Designing a nanobody against a bacterial putative pre-16S rRNA nuclease

The site on this putative pre-16S rRNA nuclease mixes charged side chains of both signs with aliphatic and aromatic ones. A binder has to cover the nonpolar surface without leaving nearby charges buried and unpaired.

Target sequence: MRTLGVDLGRVRIGLAVADEILRTARAVTTVVRRGEAEDLAAIAEVARDYEVTRAVVGLPLNMDGTEGPSARLARGFAPRLEAALGVPVELFDERLSSFEAESRLRARGVSARDQRGQVDAEAAAVILQGWLDRRAP

Starting nanobody (VHH) sequence: EVQLVESGGGLVQAGGSLRLSCAASGSISNIITQRWYRQAPGKQRELVASIGVLGRIKYVDSVKGRFTISRDNAENTLYLQMNSLKPEDTAVYYCWDEIYSPPLKKYWGQGTQVTVSS

Here is the predicted structure of the unmutated complex.
Amino acid sequence: MRTLGVDLGRVRIGLAVADEILRTARAVTTVVRRGEAEDLAAIAEVARDYEVTRAVVGLPLNMDGTEGPSARLARGFAPRLEAALGVPVELFDERLSSFEAESRLRARGVSARDQRGQVDAEAAAVILQGWLDRRAP
Amino acid sequence: EVQLVESGGGLVQAGGSLRLSCAASGSISNIITQRWYRQAPGKQRELVASIGVLGRIKYVDSVKGRFTISRDNAENTLYLQMNSLKPEDTAVYYCWDEIYSPPLKKYWGQGTQVTVSS
Repeated sequence: MRTLGVDLGRVRIGLAVADEILRTARAVTTVVRRGEAEDLAAIAEVARDYEVTRAVVGLPLNMDGTEGPSARLARGFAPRLEAALGVPVELFDERLSSFEAESRLRARGVSARDQRGQVDAEAAAVILQGWLDRRAP
Repeated sequence: EVQLVESGGGLVQAGGSLRLSCAASGSISNIITQRWYRQAPGKQRELVASIGVLGRIKYVDSVKGRFTISRDNAENTLYLQMNSLKPEDTAVYYCWDEIYSPPLKKYWGQGTQVTVSS
């Protein structure tokens, strides 16, 4: 059983996965946005490939806790993603991410050649790890 | 195709130690998770330990402090060091690899018997 982490960006969507036993998020891939239906289909393919049973979408609130355009888009996206995947989808306040999780993922290093795509997937892993860290084992 | 072969099982007195090995044959890439399971006679197969590609490790409570999972990436070999063995540890031990080759693929070893006598 795995949880999918989603970083919804304007140009790219970052994807990460974690299994329930190890409770460690891992960056997977990035989807270049082409339109909602195509984006949802690409995410669904990844979710099937990893046997995902739930998803978490980052909610990029402003530092003062208010919602900007990005947070409103994520909030609107979550129910459509739930319908497309057929699994529960949660929103997660990105301000709650773990420093330990960020440090572990950052320490992996990313080649300059892959950096553009990897940044979005690593952001999804940070979101997913933060969500994991706040849940009881 | 991947084949997993366990070795290192045997008969040992309580308090003793064994080191299990799981060698993979064939071309292996993109390992996501590796695990040891065990199955005692008349019981369901149970998780013993898990190790992920990023090095995170989980043990079941009954073996914490006594067992150590590790791997040698150069040799494609998974290990289970079992110390302070108890008769309750008697089981067939299985290694399990999960590989991402879209989709996920899961492989079981054939098992190695561990018998702990009092």

Residues are numbered sequentially along each chain, not by an antibody scheme. Every structure and binding outcome here comes from computation rather than experiment.

On the target, Arg2, Asp19 and Arg26 lie in strands, Asp49 and Tyr50 in a helix, and Ile21, Leu22, Thr24, Ala25 and Glu51 in loops. Each candidate is one mutation of the baseline, meaning the best design so far.

1. Is predicted binding preserved, improved or reduced following K58F in the binder's CDR2? Result: Improved. Lys58 rests against target Ile21, and Phe58 keeps that contact. An aromatic ring probably suits this aliphatic partner better than a flexible chain with a charged tip. K58F enters the baseline.

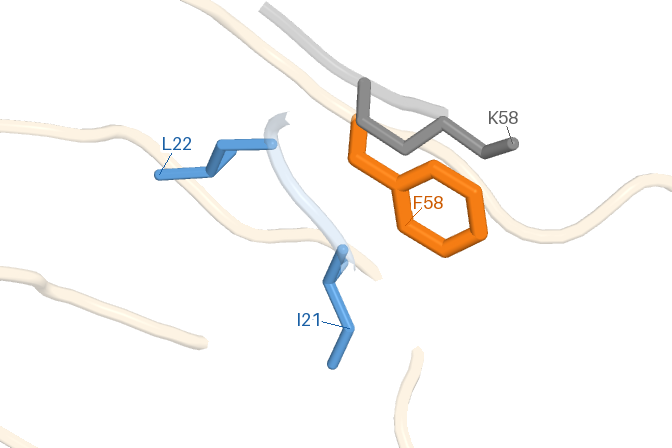
K58F beside target Ile21 and Leu22, with the old side chain gray, the new one orange and target residues blue. In every panel, a dashed line is a polar contact in that particular model; the text counts only contacts that most of the models share.

2. What is the expected binding outcome of Y100W in CDR3, relative to the baseline? Result: Likely much impaired. Tyr100 lies against target Asp49 and Tyr50, whereas the tryptophan candidate cannot be placed reliably on the target. Both residues are aromatic, so the larger double ring may simply not fit against this helix. Tyr100 stays.

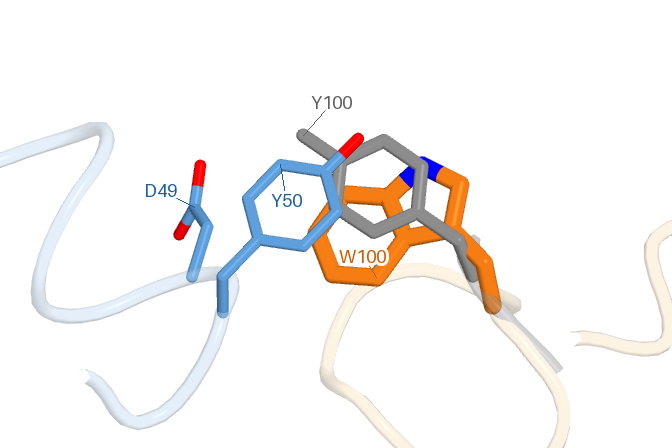
Y100W with target Asp49 and Tyr50.

3. Is E98T in CDR3 harmful or helpful to the modelled complex? Result: Very harmful. Glu98 forms a salt bridge with target Arg2, although it also sits near the like charge of target Glu51. With threonine, no dependable binding geometry emerges. A short, neutral side chain cannot replace the salt bridge, which seems to matter more than any relief from repulsion. The mutation is dropped.

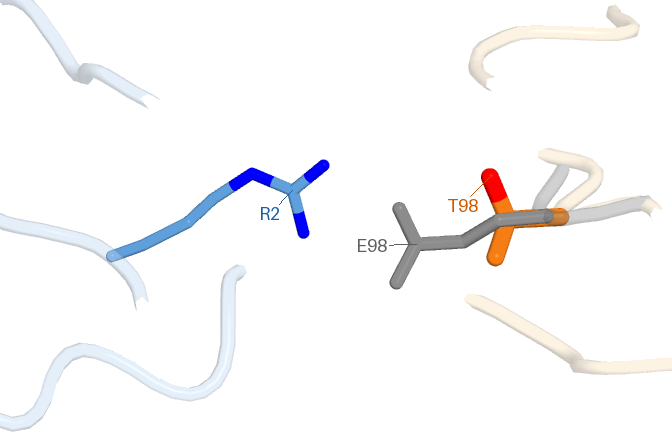
E98T near target Arg2, with the candidate overlaid on the baseline's pose.

4. Does K106Q in CDR3 preserve, improve or reduce predicted binding? Result: It reduces it sharply. Lys106 pairs with target Glu51, and the glutamine candidate has no well-defined docking position. Glutamine can donate hydrogen bonds but is uncharged, which suggests that this contact depends on the positive charge. Lys106 is retained.

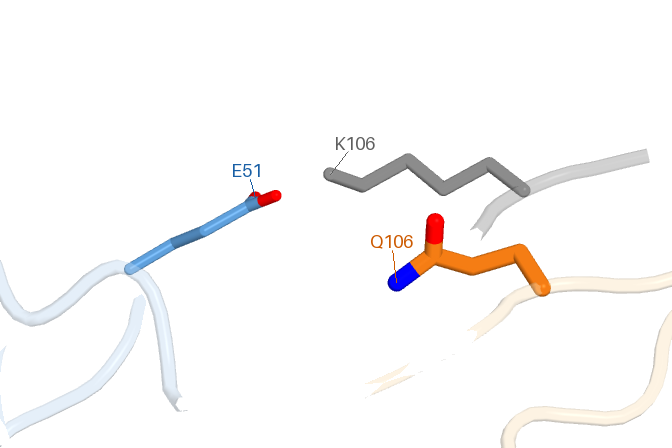
K106Q with target Glu51.

5. How is L104T in CDR3 expected to bind compared with the baseline? Result: Likely far worse. Leu104 makes a backbone-to-backbone hydrogen bond with target Asp49 and nestles against target Tyr50 and Glu51. The threonine candidate's placement is uncertain. Threonine has the same backbone groups, so the likelier cause is its shorter, polar, beta-branched side chain, which offers less nonpolar surface and may shift the loop. The baseline stands.

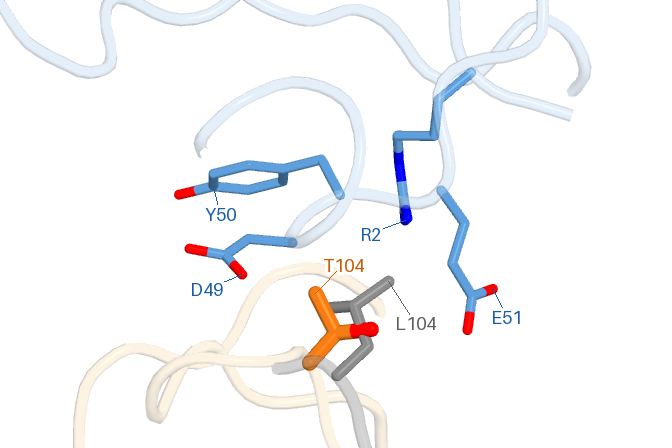
L104T among target Arg2, Asp49, Tyr50 and Glu51.

6. Does Y100F in CDR3 harm or help the predicted complex? Result: It helps. Phe100 meets target Asp49 and Tyr50 just as tyrosine does. The binder's Pro102 and Pro103 now also touch Asp49, and its Glu98 is no longer close to target Glu51. The gain may come from this resettling of the loop, since the ring's own partners are unchanged. Y100F joins K58F in the baseline.

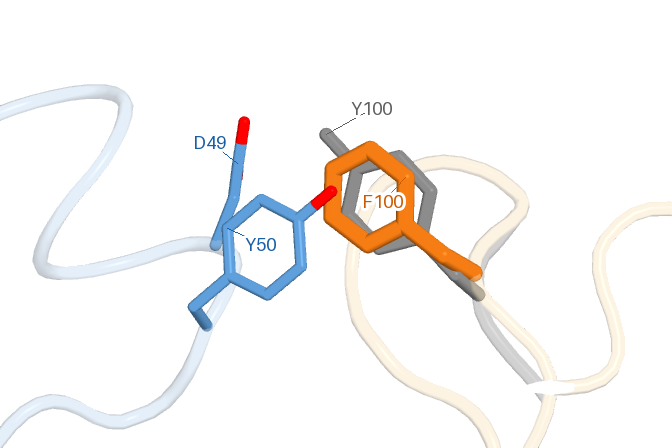
Y100F with target Asp49 and Tyr50.

7. Is modelled binding preserved, improved or reduced following F58G in CDR2? Result: Greatly reduced. Phe58 covers target Ile21, and with glycine the prediction settles on no convincing complex. Glycine removes the side chain and loosens the backbone. Given that lysine works here and phenylalanine does better, the position appears to reward nonpolar surface that reaches Ile21. Phe58 stays.

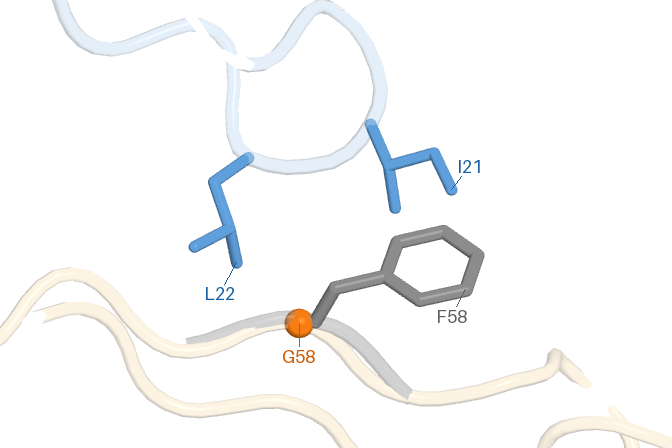
F58G beside target Ile21 and Leu22.

8. What outcome is expected for R56D in CDR2, relative to the baseline? Result: Likely improved binding. Both arginine and aspartate touch target Leu22 and Thr24 and hydrogen-bond to Thr24, so these contacts do not explain the gain. In the starting model, Arg56 lies near target Arg104, so a more favorable local charge is a possible but tentative reason. R56D is carried forward.

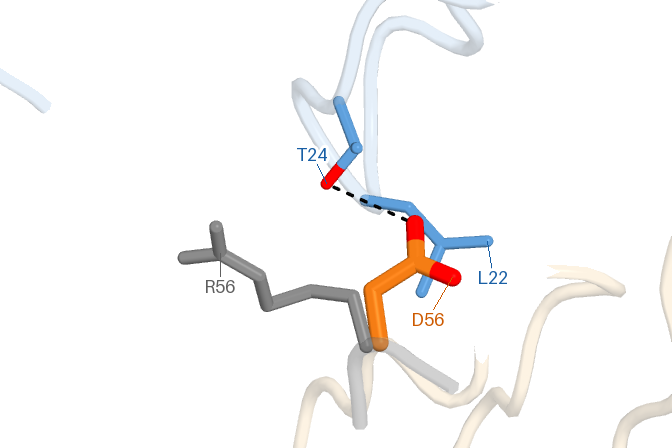
R56D with target Leu22 and Thr24.

9. Is R35L in CDR1 harmful or helpful to the computed complex? Result: Strongly harmful. In the baseline, Arg35 forms a salt bridge with target Asp19. The leucine candidate finds no trustworthy fit. Leucine lacks both the reach and the charge of arginine, and would probably leave the carboxylate unpaired at the interface. Arg35 is kept.

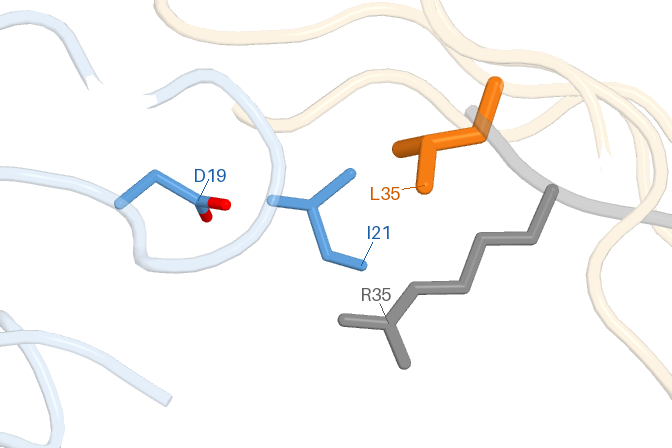
R35L near target Asp19 and Ile21.

10. Does E98D in CDR3 preserve, improve or reduce predicted binding? Result: It reduces it. Aspartate keeps the salt bridge that glutamate makes with target Arg2, but it is shorter by a methylene group and may pair less comfortably. The penalty is milder than with threonine, suggesting that charge is the first requirement and reach the second. Glu98 remains.

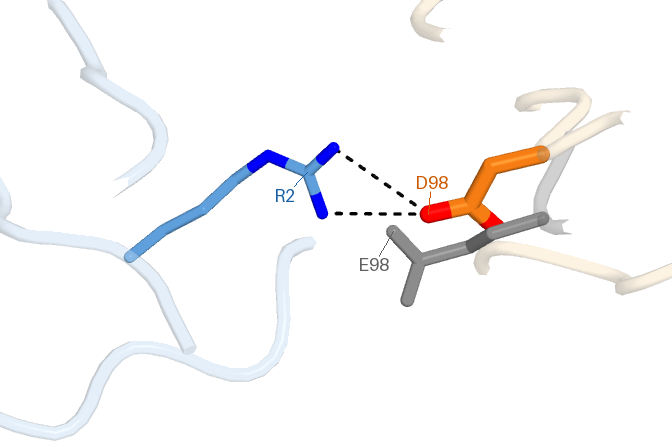
E98D with target Arg2.

11. How is P103D in CDR3 expected to compare with the baseline? Result: Binding is likely severely impaired. Pro103 leans on target Asp49, and the aspartate candidate cannot be positioned with confidence. The mutation would bring two negative charges together and remove proline's restraint on the loop, and either effect could be responsible. It is not kept.

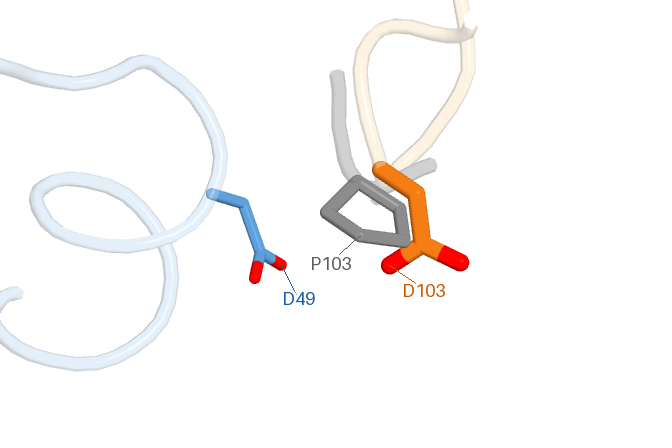
P103D with target Asp49.

12. Does I51W in CDR2 harm or help the modelled complex? Result: Neither; it is roughly neutral. The binder's Ile51 only grazes target Leu22, and tryptophan does the same. The extra bulk apparently falls outside the interface, where it neither clashes nor adds useful contact. The baseline keeps Ile51.

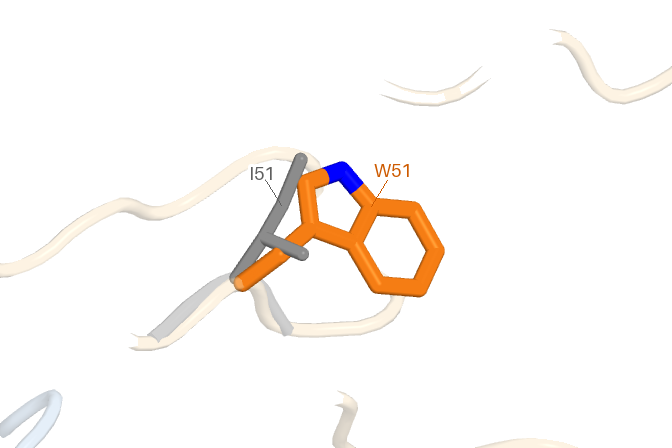
I51W, with the old binder overlaid on the new pose and no target residue near enough to draw.

13. Is predicted binding preserved, improved or reduced following F100Y in CDR3? Result: Preserved. Either ring lies against target Asp49 and Tyr50. With tyrosine, the binder's Ile32 gains a contact with Tyr50 while its Leu104 loses the backbone hydrogen bond to Asp49, and these changes may offset each other. Phenylalanine's earlier advantage does not recur now that Asp56 is present, so the hydroxyl does not seem inherently unfavorable. Phe100 stays.

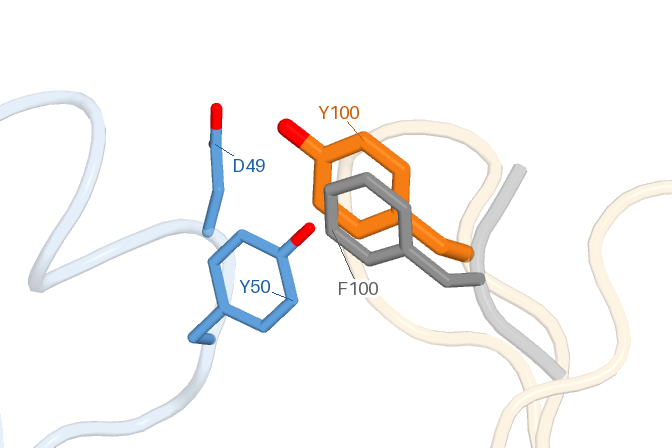
F100Y with target Asp49 and Tyr50.

14. What is the expected binding outcome of I57L in CDR2, relative to the baseline? Result: Likely comparable. Ile57 brushes target Leu22, and leucine brushes both Leu22 and target Arg108. Exchanging similar hydrophobic residues at the margin of the interface plausibly changes little. Ile57 is retained.

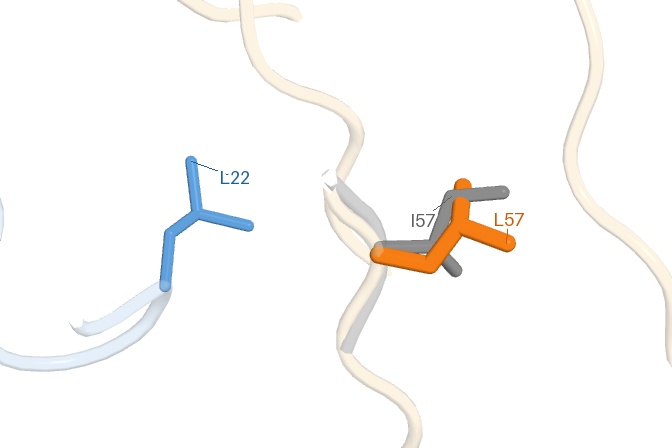
I57L near target Leu22, with the old binder overlaid on the new pose.

15. Is D56W in CDR2 harmful or helpful to the predicted complex? Result: Very harmful. Asp56 sits against target Leu22 and Thr24 and hydrogen-bonds to Thr24, while the tryptophan candidate yields no reliable arrangement. Long, flexible arginine is accommodated here, so the difficulty is probably the rigid, broad ring, perhaps together with loss of the hydrogen bond. Asp56 remains.

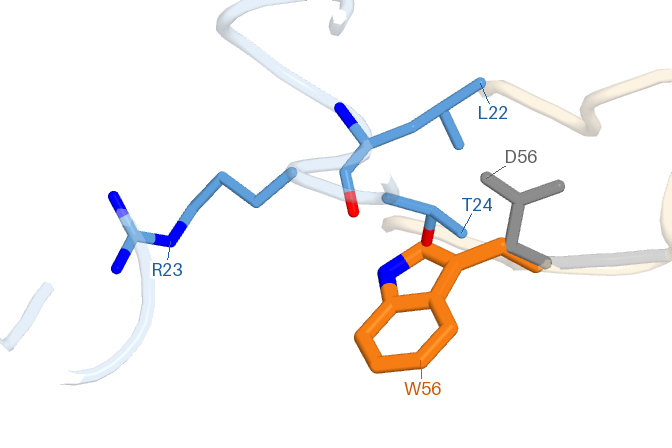
D56W near target Leu22, Arg23 and Thr24, with the candidate overlaid on the baseline's pose.

The best design overall carries R56D, K58F and Y100F. Its interface is modelled with confidence, and it is predicted to bind far better than the starting nanobody.

Final sequence: EVQLVESGGGLVQAGGSLRLSCAASGSISNIITQRWYRQAPGKQRELVASIGVLGDIFYVDSVKGRFTISRDNAENTLYLQMNSLKPEDTAVYYCWDEIFSPPLKKYWGQGTQVTVSS

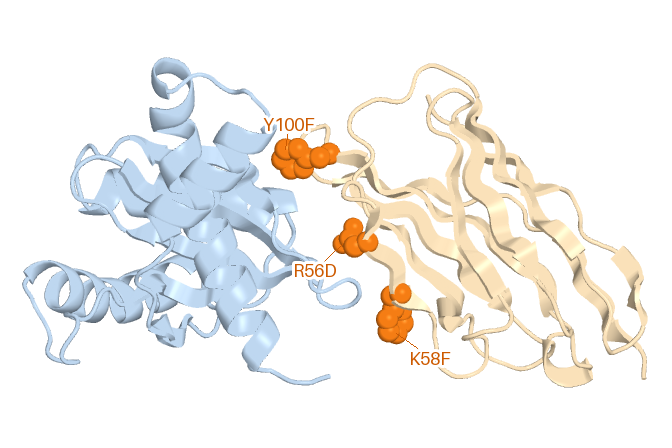
The final complex, with the target pale blue, the binder pale orange and the side chains that differ from the start as orange spheres.

For this target, the predictions favor a binder that matches the site's charges: Arg35 for target Asp19, Glu98 for target Arg2 and Lys106 for target Glu51. Around the target's Asp49 and Tyr50, they favor phenylalanine or tyrosine at binder position 100, proline at 103 and leucine at 104. On the target's loop, they favor Phe58 over Ile21 and the compact, polar Asp56 beside Thr24. The binder's Thr33, Leu47, Leu54 and Pro102 also make contact but are untested, while its positions 51 and 57 tolerate the hydrophobic swaps tried.

The predictions argue against neutralizing the salt bridges, shortening Glu98, trimming the side chains at 58 or 104, putting an acid at 103, or placing tryptophan at 56 or 100.